Side-chain replacements in a nanobody against SsaALP

The target was the peptidase C51 domain of the probable autolysin SsaALP from Staphylococcus aureus.

Target sequence: TPTATTGSNGNASSFNHQNLYTAGQCTWYVFDRRAQAGSPISTYWSDAKYWAGNAANDGYQVNNTPSVGSIMQSTPGPYGHVAYVERVNGDGSILISEMNYTYGPYNMNYRTIPASEVSSYAFIH

Starting nanobody, numbered sequentially along the chain: QVQLQESGGGLVQAGGSLRLSCAASGRTDGIVATGWYRQAPGKEREFVATILWFGLIYYADSVKGRFTISRDNAKNTVYLQMNSLKPEDTAVYYCAAEVLEEDEETETGETIFYWGQGTQVTVSS

All structures and binding effects described here, however plausible, were computed rather than measured.

The first variant, Glu102 to Asp in the binder's CDR3, ranked worse than the starting design and was dropped. Both side chains formed a salt bridge with target Arg87, but with Asp, binder Glu107 lost its backbone hydrogen bond to that arginine, and binder Thr108 and Thr111 lost packing. The shorter side chain may have kept the charge pair at the expense of the loop's fit.

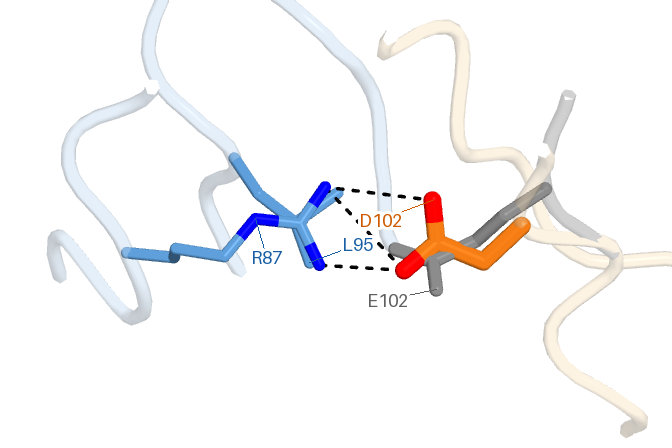
Binder Glu102 (gray) to Asp (orange), with target Arg87 and Leu95 (blue). Throughout, dashed lines are the polar contacts of just the one model drawn; the text counts only contacts that most of the models share.

Val32 to Phe in CDR1, together with Gly109 to Tyr in CDR3, made predicted binding far weaker. The valine had rested against target Tyr110, and the glycine's backbone had hydrogen-bonded to target Thr112. The variant could not be placed reliably on the target, so crowding by either new ring was only a possible explanation.

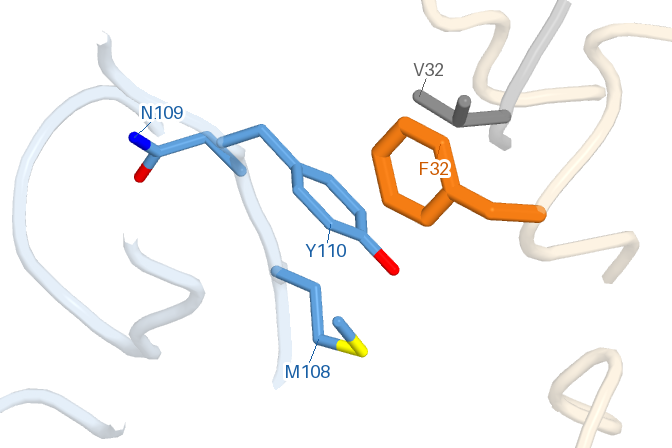
Binder Val32 to Phe, with target Met108, Asn109 and Tyr110.

Changing Phe113 to Asp in CDR3 left the ranking about the same. Asp lay against target Tyr103 as Phe had, which suggested that this contact did not require an aromatic ring. The starting design remained the parent sequence.

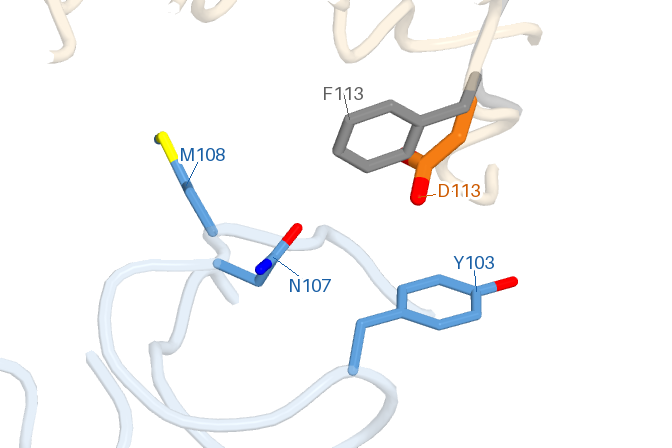
Binder Phe113 to Asp, with target Tyr103, Asn107 and Met108.

At the same position, Phe113 to Met ranked slightly better and became the parent sequence. Met kept the contact with target Tyr103, while binder Val32 gained one with target Met108. A flexible, nonpolar chain may have suited the site, but the Asp variant had gained that contact too, so the contacts did not explain the small advantage.

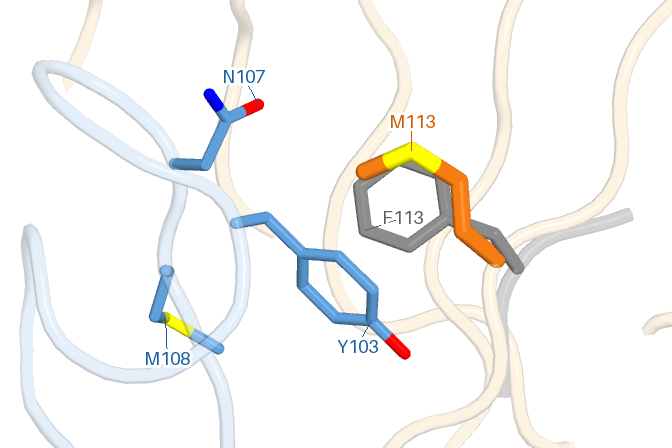
Binder Phe113 to Met, with target Tyr103, Asn107 and Met108.

Glu110 to Trp in CDR3 was expected neither to help nor to hurt, and was not kept. Both residues only grazed target Tyr110, probably leaving this position too peripheral for size or charge to matter much.

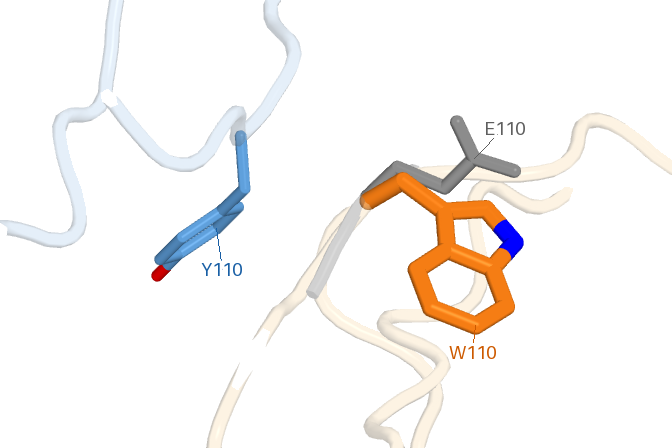
Binder Glu110 to Trp, beside target Tyr110.

Tyr58 to Ala in CDR2, combined with Ile112 to Thr in CDR3, was predicted to stabilize the complex greatly, and both entered the parent sequence. The tyrosine had packed against target Trp28, Asp32, Met99 and Tyr106 and hydrogen-bonded to Asp32. Alanine retained only the Trp28 and Tyr106 contacts, but binder Ala33, Trp53 and Leu56 gained packing against target Met108, Arg33 and Trp28, respectively. Removing the ring may have let these neighbors settle more closely, outweighing the lost hydrogen bond. Binder residue 112 merely brushed target Tyr103 before and after, making position 58 the likelier source of the gain, although neither replacement was tested alone.

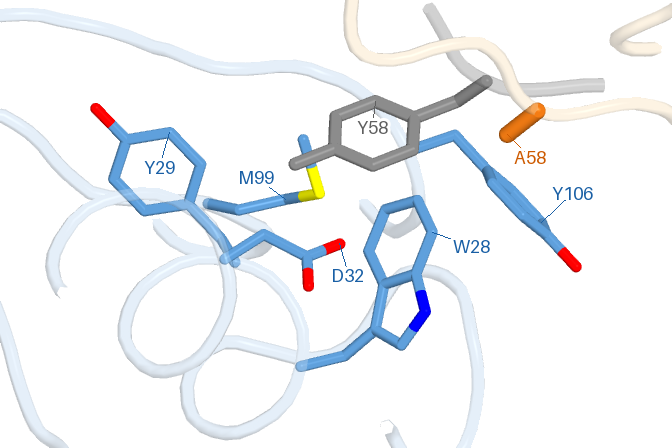
Binder Tyr58 to Ala, with target Trp28, Tyr29, Asp32, Met99 and Tyr106.

The next variant paired Ala58 to Tyr in CDR2 with Gly109 to Ala in CDR3, and ranked far worse. Tyrosine regained its hydrogen bond to target Asp32, while binder Leu52 and Trp53 lost packing against target Tyr29 and Arg33, respectively. Binder Ala109 preserved the glycine's backbone bonds to target Thr112. This fitted the idea that a bulky residue 58 hindered its neighbors, though a cost from replacing the glycine could not be excluded.

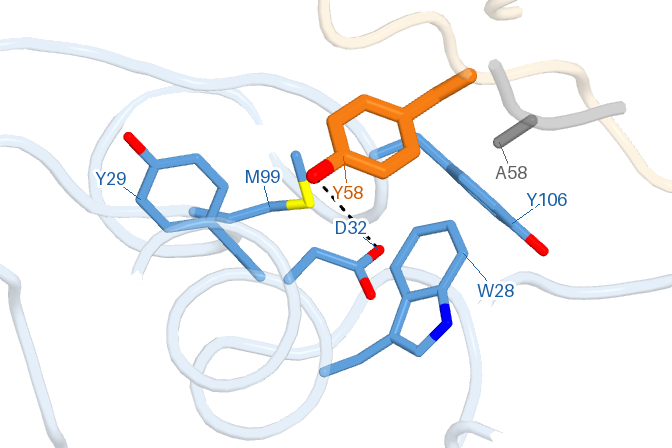
Binder Ala58 to Tyr, with target Trp28, Tyr29, Asp32, Met99 and Tyr106.

With Leu56 to Val in CDR2, predicted binding was stronger, and the replacement was carried forward. Valine touched target Trp28 and Asp32 just as leucine had, and binder Phe54 now also reached Asp32. The shorter, branched side chain plausibly preserved the packing while giving the loop more room.

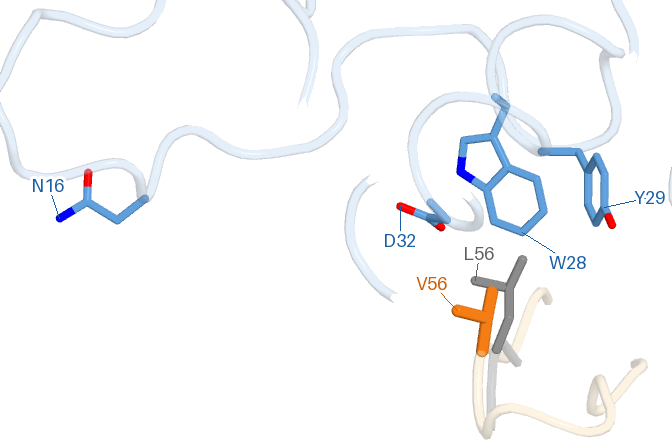
Binder Leu56 to Val, with target Asn16, Trp28, Tyr29 and Asp32.

Met113 to Trp in CDR3 ranked about level with the new parent sequence, so Met stayed. The larger side chain reached target Asn107 as well as Tyr103. However, binder Glu98 lost its packing against Asn107, and binder Trp53 lost its hydrogen bond to target Tyr110, so gains and losses may have cancelled.

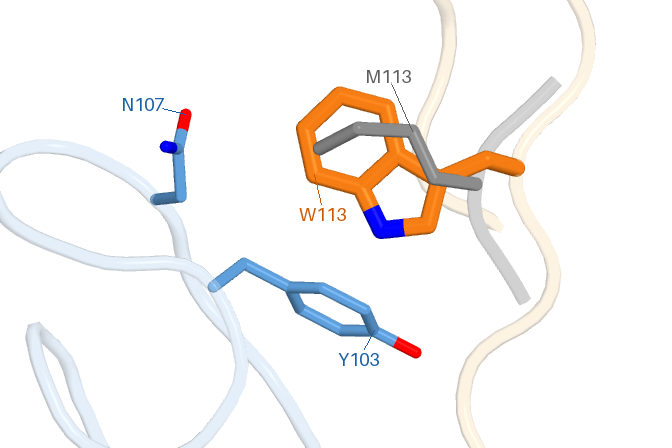
Binder Met113 to Trp, with target Tyr103 and Asn107.

Phe54 to Glu in CDR2 was predicted to destabilize the complex severely. The ring had lain across target Tyr29, Asp32, Arg33 and Gln36. Glutamate formed a salt bridge with Arg33 and hydrogen bonds with target Gln36 and Tyr110, but it packed only against Arg33 and sat near the like charge of target Glu86. The new polar bonds apparently could not repay the lost packing, the repulsion and the cost of stripping water from a charge.

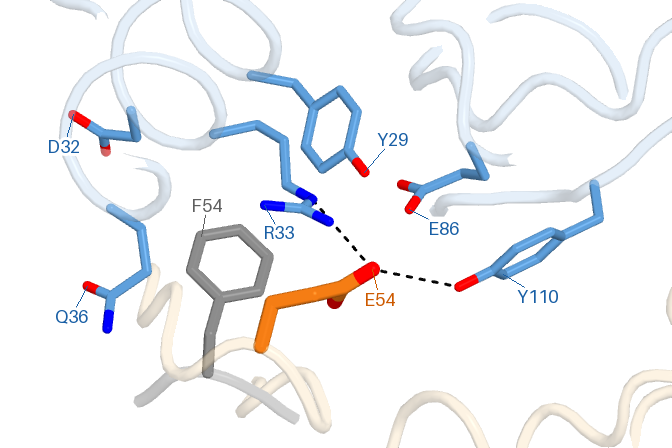
Binder Phe54 to Glu, with target Tyr29, Asp32, Arg33, Gln36, Glu86 and Tyr110.

A CDR3 variant carrying Glu98 to Ile and Met113 to Arg left predicted binding essentially unchanged and was not adopted. Isoleucine still packed against target Met108 but could not make the glutamate's hydrogen bond to its backbone. Arginine stayed against target Tyr103 and added hydrogen bonds with it and with target Asn107. The replacements could have offset each other, or each could have mattered little.

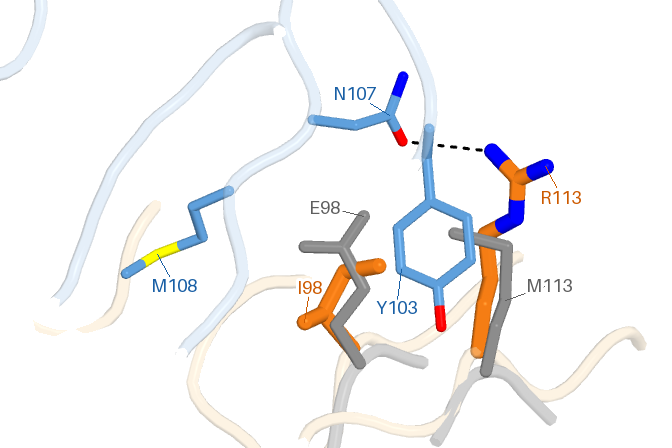
Binder Glu98 to Ile and Met113 to Arg, with target Tyr103, Asn107 and Met108.

In CDR1, Ala33 to Lys was expected to hurt substantially. Lysine kept alanine's contact with target Met108 and added a hydrogen bond to target Asn107, yet binder Ala58, Glu98 and Thr111 lost interactions with target Trp28, Asn107 and Tyr103, respectively. Fitting a long, charged chain where a methyl group had sat probably disturbed the surrounding interface.

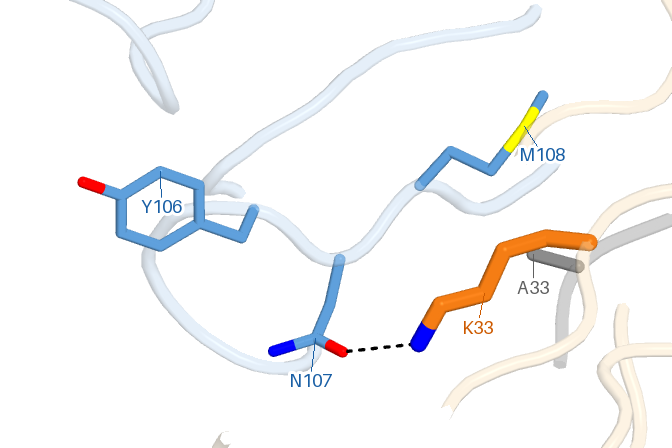
Binder Ala33 to Lys, with target Tyr106, Asn107 and Met108.

The ranking hardly moved with Tyr59 to Asp in CDR2, and the parent sequence was retained. Tyrosine had only skimmed target Tyr106, and aspartate made no lasting contact with the target, so there seemed little to lose here.

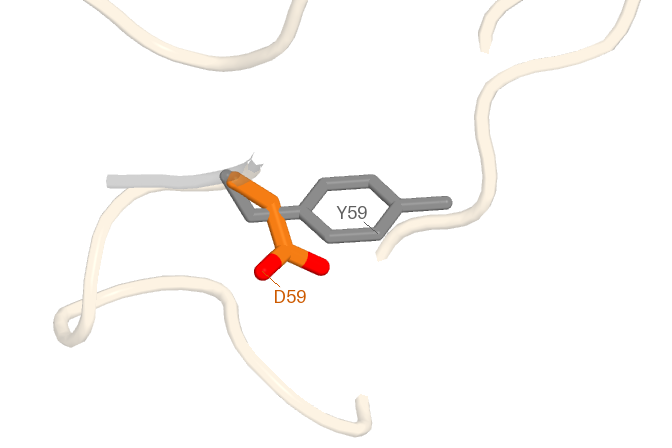
Binder Tyr59 to Asp, with no target residue near enough to be drawn.

Leu52 to His in CDR2, made alongside Met113 to Leu in CDR3, gave much weaker predicted binding. Binder Leu52 had nestled among target Tyr29, Met99 and Met108, whereas histidine kept only Met108. Binder Leu113 scarcely reached target Tyr103, against which Met had packed. Since position 113 had tolerated varied residues, a polar ring in a hydrophobic site was the more likely cause, but the two effects were not separated.

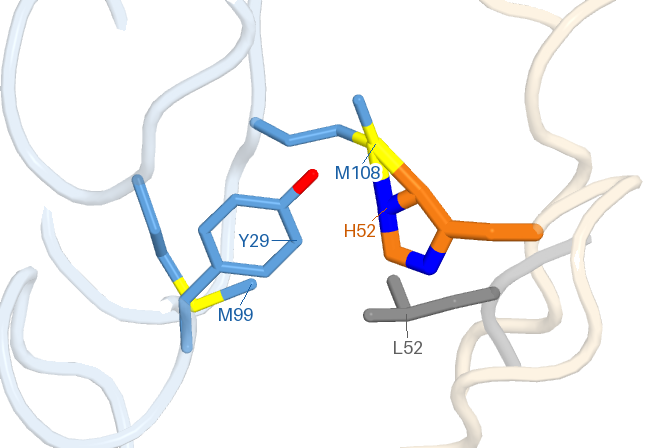
Binder Leu52 to His, with target Tyr29, Met99 and Met108.

Val32 to Met in CDR1 ranked about the same as the parent sequence and was set aside. Methionine kept valine's contact with target Tyr110 but not with target Met108, and binder Trp53 and Gly109 lost hydrogen bonds. The contacts did not reveal why these losses cost so little.

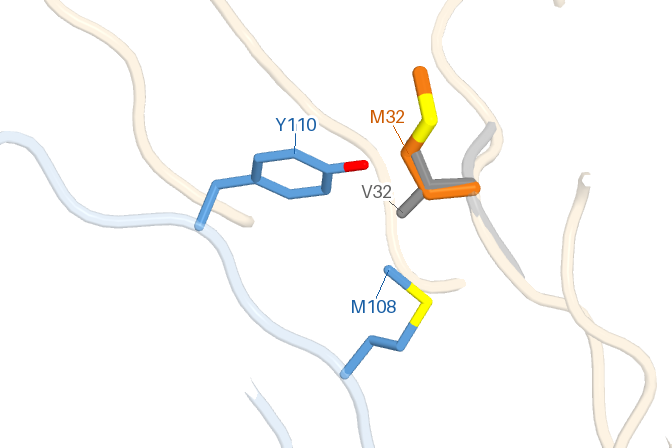
Binder Val32 to Met, with target Met108 and Tyr110.

The best design overall carried Leu56 to Val, Tyr58 to Ala, Ile112 to Thr and Phe113 to Met. It ranked far better than the start, and its interface was predicted with confidence.

Final sequence: QVQLQESGGGLVQAGGSLRLSCAASGRTDGIVATGWYRQAPGKEREFVATILWFGVIAYADSVKGRFTISRDNAKNTVYLQMNSLKPEDTAVYYCAAEVLEEDEETETGETTMYWGQGTQVTVSS

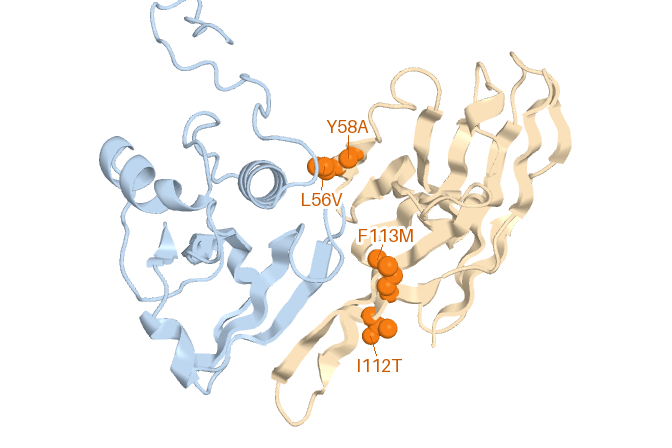
The final complex, with the target pale blue, the binder pale orange and the side chains that differ from the start as orange spheres.

Taken together, the predictions favored a binder whose CDR2 packed closely against the target's helical surface from Trp28 to Gln36 and the nearby Met99 and Met108. That meant hydrophobic Leu52, aromatic Trp53 and Phe54, compact Val56 and, probably, a small residue at 58, with Ala33 of CDR1 against target Met108. In CDR3, they preferred Glu over Asp at 102 for pairing with target Arg87, and mildly preferred Met at the otherwise tolerant position 113. Backbone hydrogen bonds joined binder Gly109 and Thr111 to target Thr112 and Tyr110, and framework Tyr37 and Phe47 met target Asn107 and Tyr106, although these binder residues, like Trp53, were never varied individually. The predictions argued against a long, charged side chain at binder position 33 or an acid at 54 and, from paired replacements only, against histidine at 52, tyrosine at 58, or aromatic rings at both 32 and 109. Overall, they favored a snug fit over extra polar bonds gained at the expense of packing.